Q: The site in question includes a tryptophan on a strand near the end of the target's chain. What is this protein, and what faces it?

A: It is a DUF736 domain-containing protein from Bradyrhizobium sp., faced by an 83-residue minibinder. All structures and outcomes here are computed, so binding is predicted rather than measured.

Q: These are the starting sequences.

Target: MGPWTGRDRDSDQTFTRAEDGSFTGTIKTLSLNVKARLLPAEPSQSEKAPNLRVMAGTIEIGAAWQRTSKENTIYHSVKLDDPSFPAPIYANLVAVDDAYALVWSR

Binder: GPSDEEIIKDASFEFMKKFAQKLVKLIKKAGPSGKISKATIAKAVQKAFNEGEPLVKDNPKAYKSGKKMADRYAIDYGELYSQ

The predicted pose of the binder on its target:
């Protein structure tokens, strides 16, 4: 953390992973600037069950699934879906150096 | 061999990954403001596209799709980080 502005997050432009497997950061688009946490989902026997729940405060706005790319990159496929969105938003959470970037998939 | 759709999907992911790598470095260098010029973003996009070009160079449909995605990223991320 630096002596940055009055905001409480110097990592607002990326996500940080905690020891419990959760991620904290900001979902930032031109129209959306929402603090988010990606929390480990409850264990499930279903292969379709997500690995993470996406939370904005107490509101669940999405889910994430751990995937491996053809080039063996481990990442999370993220789907954001809330009644306020005109359509679901799809993105990827990818490890980059010592941080994680949330980048729109298409 | 792989279908056009499969090539496009794989190339899109690799472009996204390469761009994310460059973007995180730019964010770290931007300091407290977090501002990154549109020109700097465009350069990072172009570098990421060039690094992934071998995946699409022999498939005109995939190449065109990749250029379209790169152009969209330059606009979207340029607007987001330059304000």
């Amino acid at each position: 953390m630096g002596p940055w502005t009055g905001r409480d997050r110097d990592s607002d432009q990326t996500f940080t992973r905690a020891e419990d497997g959760s991620f904290t950061g900001t979902i930032k688009t031109l129209s959306l600037n929402v603090k988010a946490r990606l929390l480990p989902a409850e264990p499930s026997q279903s292969e379709k069950a997500p690995n993470l729940r996406v939370m904005a405060g107490t509101i669940e706005i999405g889910a994430a699934w751990q995937r491996t790319s053809k080039e063996n990159t481990i990442y999370h496929s993220v789907k954001l879906d809330d009644p306020s969105f005109p359509a679901p938003i799809y993105a990827n959470l990818v490890a980059v150096d010592d941080a994680y970037a949330l980048v729109w998939s298409r | 061999g792989p279908s056009d759709e499969e090539i496009i999907k794989d190339a899109s992911f690799e472009f996204m990954k390469k761009f994310a790598q460059k973007l995180v470095k730019l964010i770290k260098k931007a300091g407290p403001s977090g501002k990154i010029s549109k020109a700097t973003i465009a350069k990072a996009v172009q570098k990421a596209f060039n690094e992934g070009e071998p995946l699409v160079k022999d498939n005109p449909k995939a190449y065109k799709s990749g250029k379209k995605m790169a152009d969209r990223y330059a606009i979207d991320y340029g607007e987001l980080y330059s304000q």

How do they meet?

A: The binder's first helix lies across the target's strands, from around K70 to D97. Its third helix meets the target's V103 to R106, including that tryptophan, W104. Each step mutates the binder and is compared with the best design so far, which stands unless a variant beats it.

Q: What does Q21D+Y77F do?

A: Predicted affinity falls sharply, and the variant cannot be placed reliably. Q21, in the first helix, rests on the target's V96, while Y77, in the third, grazes its L102 to W104. A charge beside valine or the missing hydroxyl could be responsible.

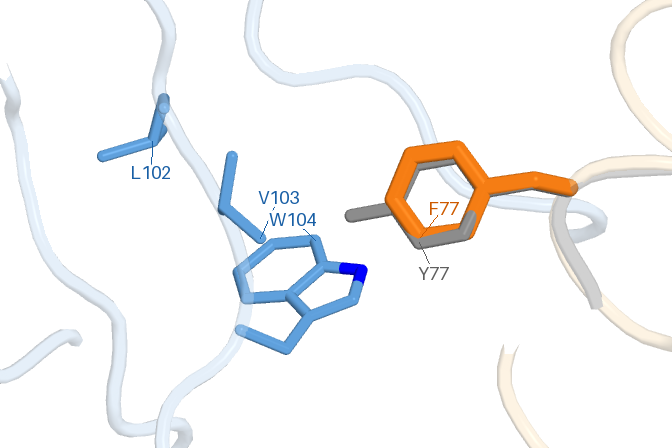
Y77F overlaid on the earlier pose near target L102, V103 and W104, with the old side chain gray, the new one orange and target residues blue. The close-ups each come from a single predicted structure, whose polar contacts are dashed; some don't hold up in repeat predictions, and the text doesn't count them.

Q: And K9A+M16Q, both in the first helix?

A: The modelled interface improves, making this the best design so far. Position 9 has no lasting contact either way. M16 lies against the target's N92, V94 and V103; glutamine keeps V103 and hydrogen bonds to N92 and the W104 backbone. Its amide plausibly suits these polar groups, though K9A may contribute.

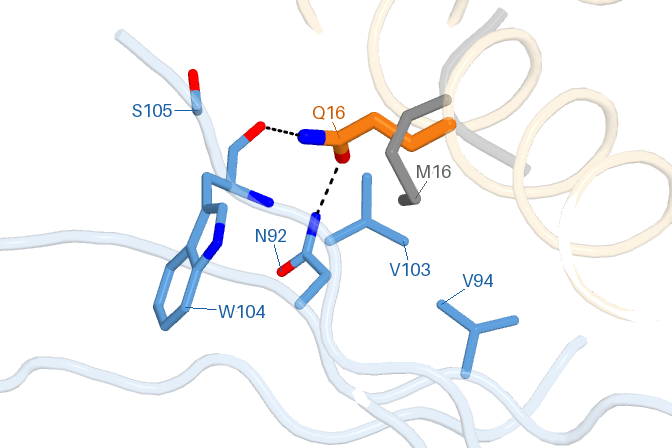
M16Q with target N92, V94, V103, W104 and S105.

Q: What about D10T?

A: It is predicted to bind worse. D10, early in the first helix, leans on the target's K70 and forms a salt bridge with it. Threonine hardly reaches the lysine, so a short, branched side chain seems poorly suited here.

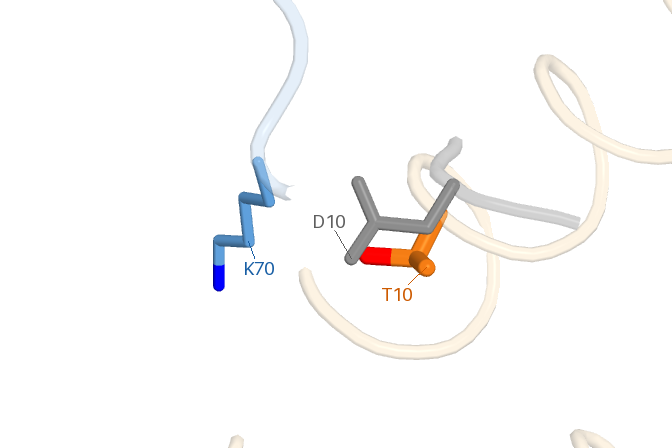
D10T beside target K70.

Q: How does K28R+Y77H fare?

A: The modelled interface deteriorates. Arginine at the end of the first helix moves the salt bridge from the target's D97 to D98. Y77 now hydrogen bonds to the target's W104 backbone, but the shorter histidine only brushes that residue. That lost bond is a plausible cause, although the mutations are not separated.

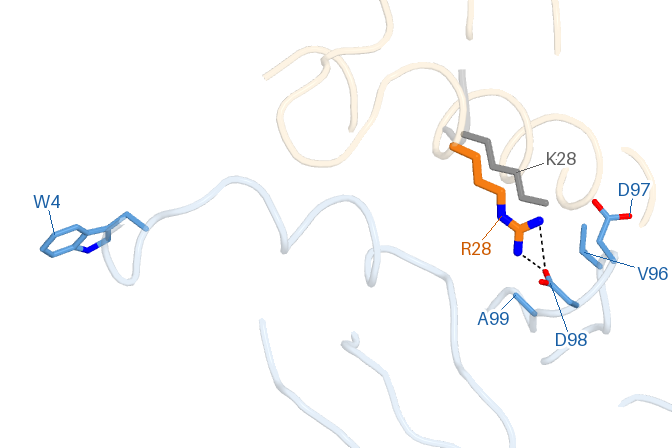
K28R with target W4, V96, D97, D98 and A99.

Q: What happens with D10F+D76E?

A: Predicted binding is far weaker, with no dependable arrangement of the chains. D10 pairs with the target's K70, and D76, in the third helix, with its R106. Phenylalanine cannot form a salt bridge, and the longer glutamate may misplace its charge.

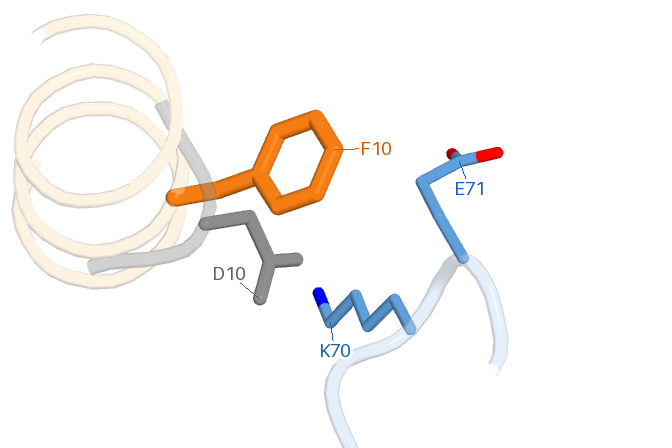
D10F near target K70 and E71.

Q: And Y73R+Y81A, in the third helix?

A: The pair is predicted to be very harmful, leaving the binder's position uncertain. Y73 covers the target's V103 and W104 and bonds to the latter's backbone, whereas Y81 only skims its Q13. Arginine may be a poor replacement for a ring on this hydrophobic patch.

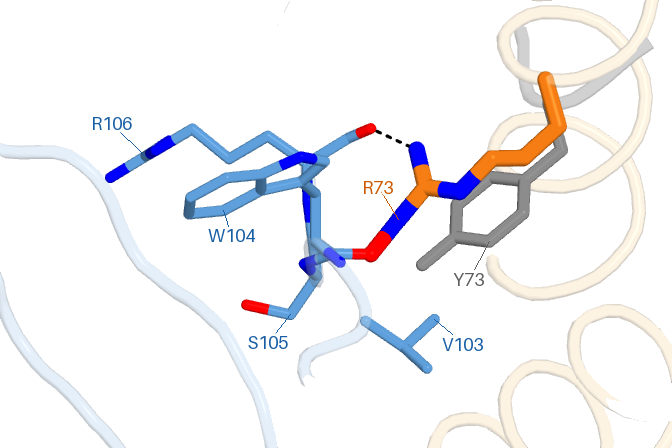
Y73R with target V103, W104, S105 and R106.

Q: What comes of E14R+G31E?

A: Predicted affinity drops steeply, and no trustworthy complex emerges. E14, in the first helix, lightly touches the target's S69 and E71, and G31, in the following loop, has no consistent partner. These contacts do not explain the result, though the loop may need glycine's flexibility.

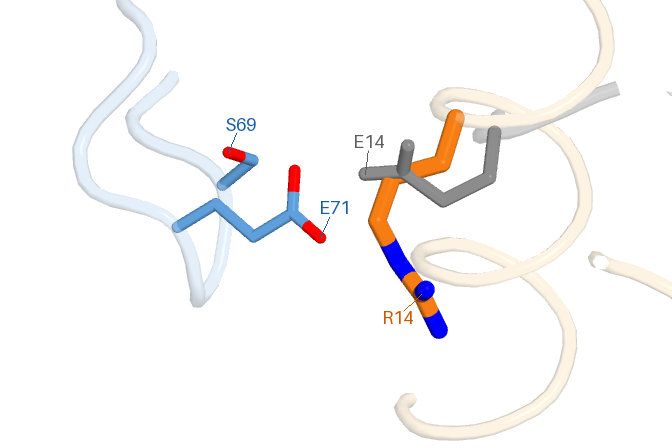
E14R near target S69 and E71.

Q: Does P32Q, in the same loop, matter?

A: It is predicted to be harmful. Proline grazes the target's S11, glutamine finds no stable partner, and the binder shifts. Binder E14, M69 and D76 gain contacts with target S69, V103 and L30, respectively, but D10 loses its salt bridge to K70 and R72 loses hold of R106. Proline's rigidity may help set the binder's position.

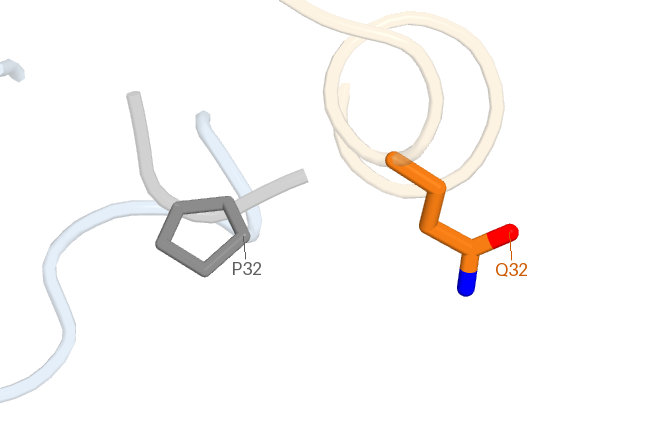
P32Q, with the old binder overlaid on the new pose and no target residue near enough to draw.

Q: What about L80A+Y81H?

A: The modelled interface deteriorates badly, and the placement becomes unreliable. L80, near the end of the third helix, nestles against the target's T29 and L30, while Y81 just reaches its Q13. Alanine probably leaves a gap against L30, but the histidine may also matter.

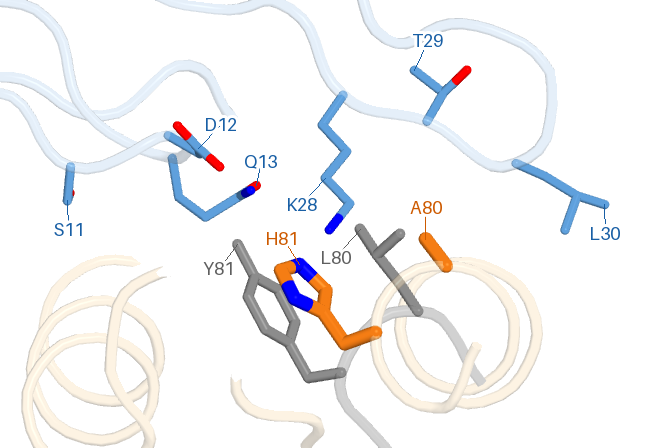
L80A and Y81H with target S11, D12, Q13, K28, T29 and L30.

Q: And F13M+I27Q, in the first helix?

A: This variant is predicted to bind much worse. F13 spans the target's S69, T73, Y75 and V94, whereas methionine meets only Y75 and N92. Position 27 touches the target's D12 either way, and binder R72 loses its bond to the R106 backbone. A flexible chain seems to cover less than the ring, though I27Q could share the cost.

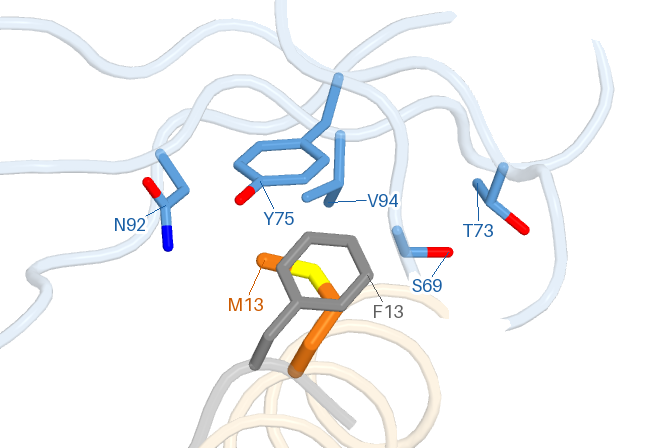
F13M among target S69, T73, Y75, N92 and V94.

Q: How does A9E+G31L turn out?

A: Predicted affinity falls a long way. Position 9 still has no partner, and leucine only grazes the target's G6. The binder moves, gaining a bond from E14 to target S69 but losing its salt bridges to K70 and R106 and Y73's contact with V103. Replacing glycine may reshape the loop, although A9E cannot be excluded.

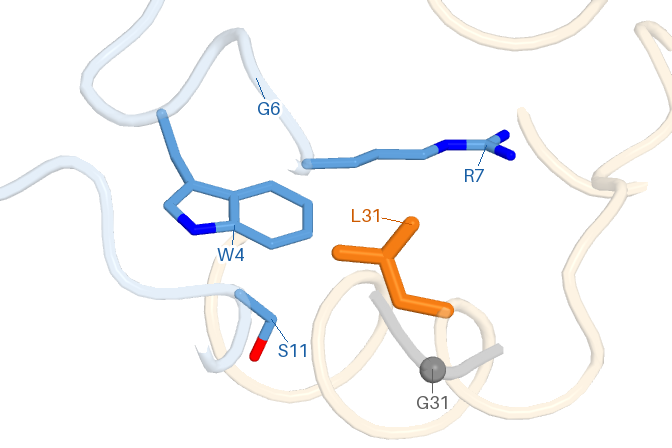
G31L near target W4, G6, R7 and S11, with the old binder overlaid on the new pose.

Q: What does F13N do alone?

A: It is predicted to be severely harmful, and the binder finds no convincing position. Small, polar asparagine presumably cannot fill the space that the ring occupies among the target's S69, T73, Y75 and V94.

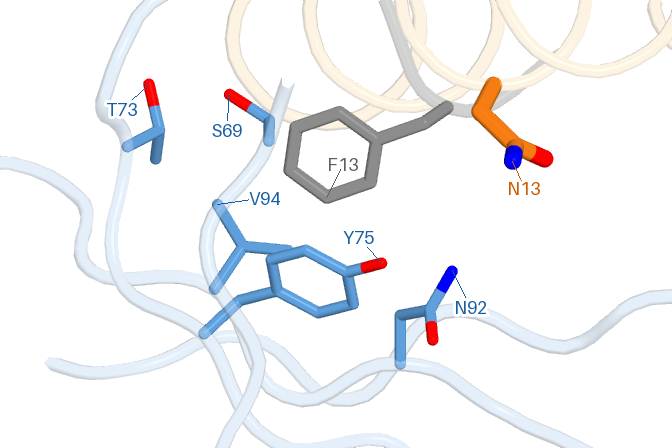
F13N overlaid on the earlier pose among target S69, T73, Y75, N92 and V94.

Q: And M69P?

A: The modelled interface deteriorates drastically, with no reliable docking. M69 makes only glancing contact with the target's S105, but it sits within the third helix. Proline lacks the backbone NH that a helix uses, so it probably distorts the fold.

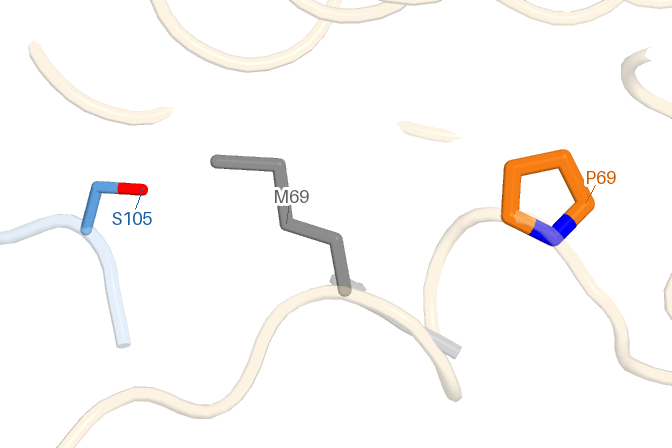
M69P overlaid on the earlier pose beside target S105.

Q: What about Y73V+Y77R?

A: Predicted binding is far poorer, and the complex is ill-defined. Both tyrosines hydrogen bond to the target's W104 backbone, and Y73 also lies over V103 and W104. Removing both rings likely strips away much of the third helix's grip.

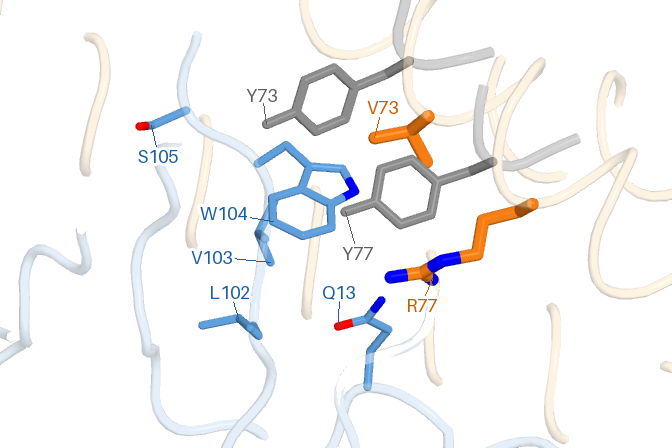
Y77R and Y73V with target Q13 and L102 to S105.

Q: How does D10Q+R72D do?

A: Predicted affinity falls heavily. Glutamine still touches the target's K70, without the salt bridge. R72, in the third helix, lies along the target's R106 and bonds to its backbone; aspartate scarcely reaches it, despite the opposite charge. Binder K17 also loses its bond to target T73, and Y73 its contact with V103. Reach may matter more than charge at 72, though D10Q clouds the comparison.

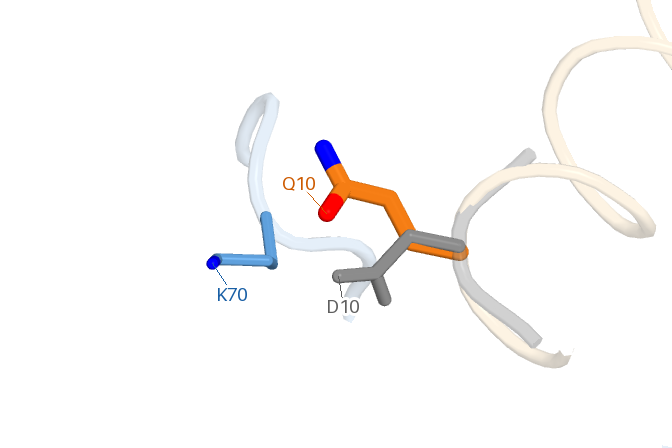
D10Q beside target K70.

Q: And K17Y+Y73F?

A: The pair is predicted to be helpful and gives the new best design so far. In the first helix, K17 bonds to the target's T73 and touches V94; tyrosine lies against both. F73 stays on the target's W104, giving up the backbone bond and V103, while F13 gains contact with N92. Broader packing may outweigh the lost bonds, but neither mutation can be credited alone.

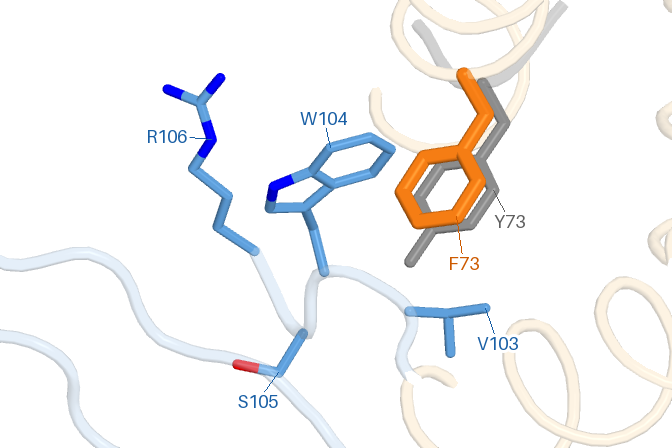
Y73F with target V103, W104, S105 and R106.

Q: What does F13Y+Y81R bring?

A: It is predicted to bind far worse, with the binder's placement in doubt. F13 is surrounded by the target's S69, T73, Y75, N92 and V94, and Y81 now rests on its Q13. There may be no room for a hydroxyl at 13, or losing the ring at 81 may be costly.

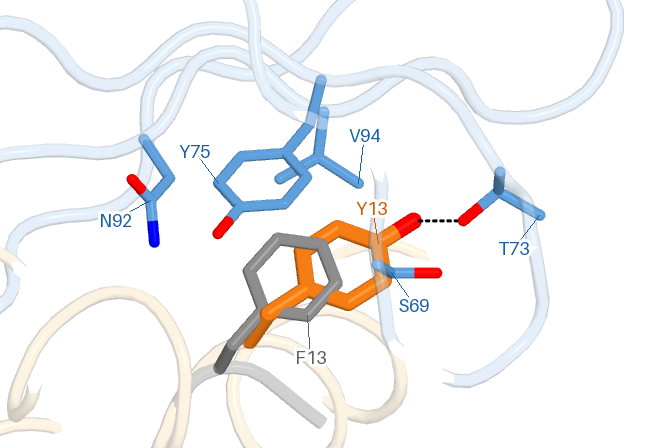
F13Y among target S69, T73, Y75, N92 and V94.

Q: What about Y77L+L80F?

A: The modelled interface deteriorates greatly, and no credible arrangement appears. Y77 lies on the target's W104 and bonds to its backbone, which leucine's side chain cannot do. L80 fits against the target's K28, T29 and L30, where phenylalanine may be too bulky.

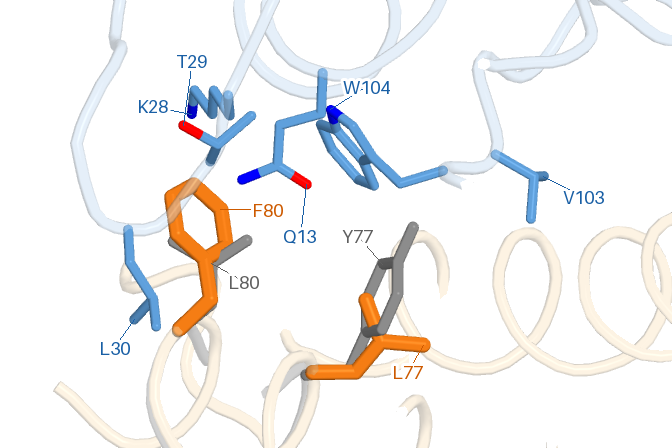
L80F and Y77L with target Q13, K28, T29, L30, V103 and W104.

Q: And D10H?

A: Predicted affinity rises, and the mutation is kept. By now D10 touches the target's K70 without a salt bridge. Histidine preserves that contact and hydrogen bonds to the target's E71, which probably explains the gain, even though binder E14 now sits near E71's like charge.

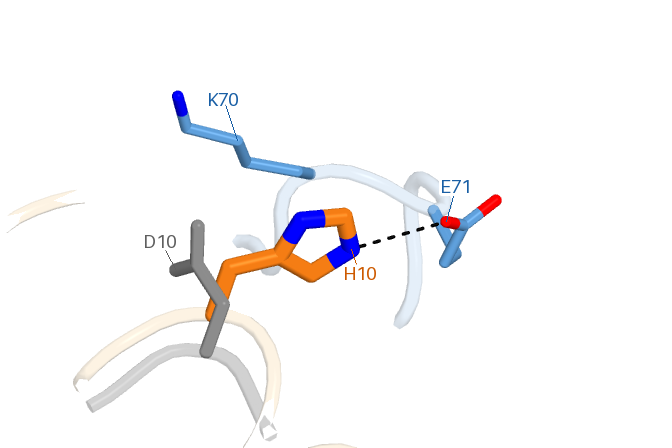
D10H with target K70 and E71.

Q: Which design is best overall?

A: The one carrying K9A+D10H+M16Q+K17Y+Y73F. It is predicted to bind far better than the start, with a confidently modelled interface.

Final binder: GPSDEEIIAHASFEFQYKFAQKLVKLIKKAGPSGKISKATIAKAVQKAFNEGEPLVKDNPKAYKSGKKMADRFAIDYGELYSQ

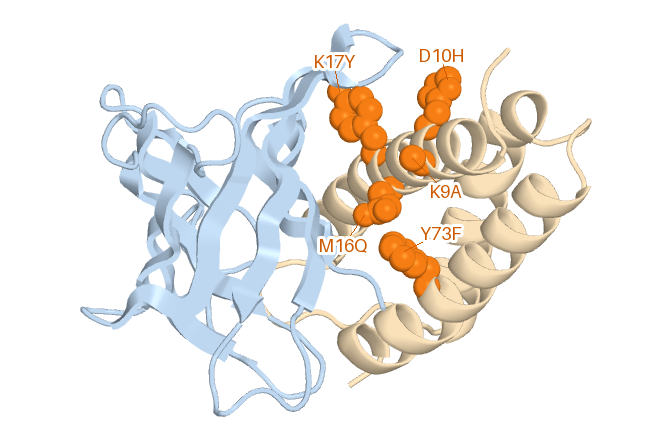
The final complex, target pale blue and binder pale orange, with side chains that differ from the start as orange spheres.

Q: What does this target want from a binder?

A: On the first helix, the predictions favor phenylalanine at 13, beside the target's Y75, and histidine at 10, reaching its K70 and E71. The best design also has glutamine at 16 bonding to target N92, tyrosine at 17 over T73 and V94, and lysine at 28 pairing with D97.

On the third helix, they favor rings at 73 and 77 along the target's V103 to S105, with a hydroxyl at 77 for the W104 backbone. Leucine at 80 meets target L30, and arginine at 72 and aspartate at 76 engage R106. These preferences are less certain because they come from paired mutations.

The predictions argue against a small polar residue at 13, threonine at 10, proline within the third helix, and replacing P32 or, more tentatively, G31 in the loop.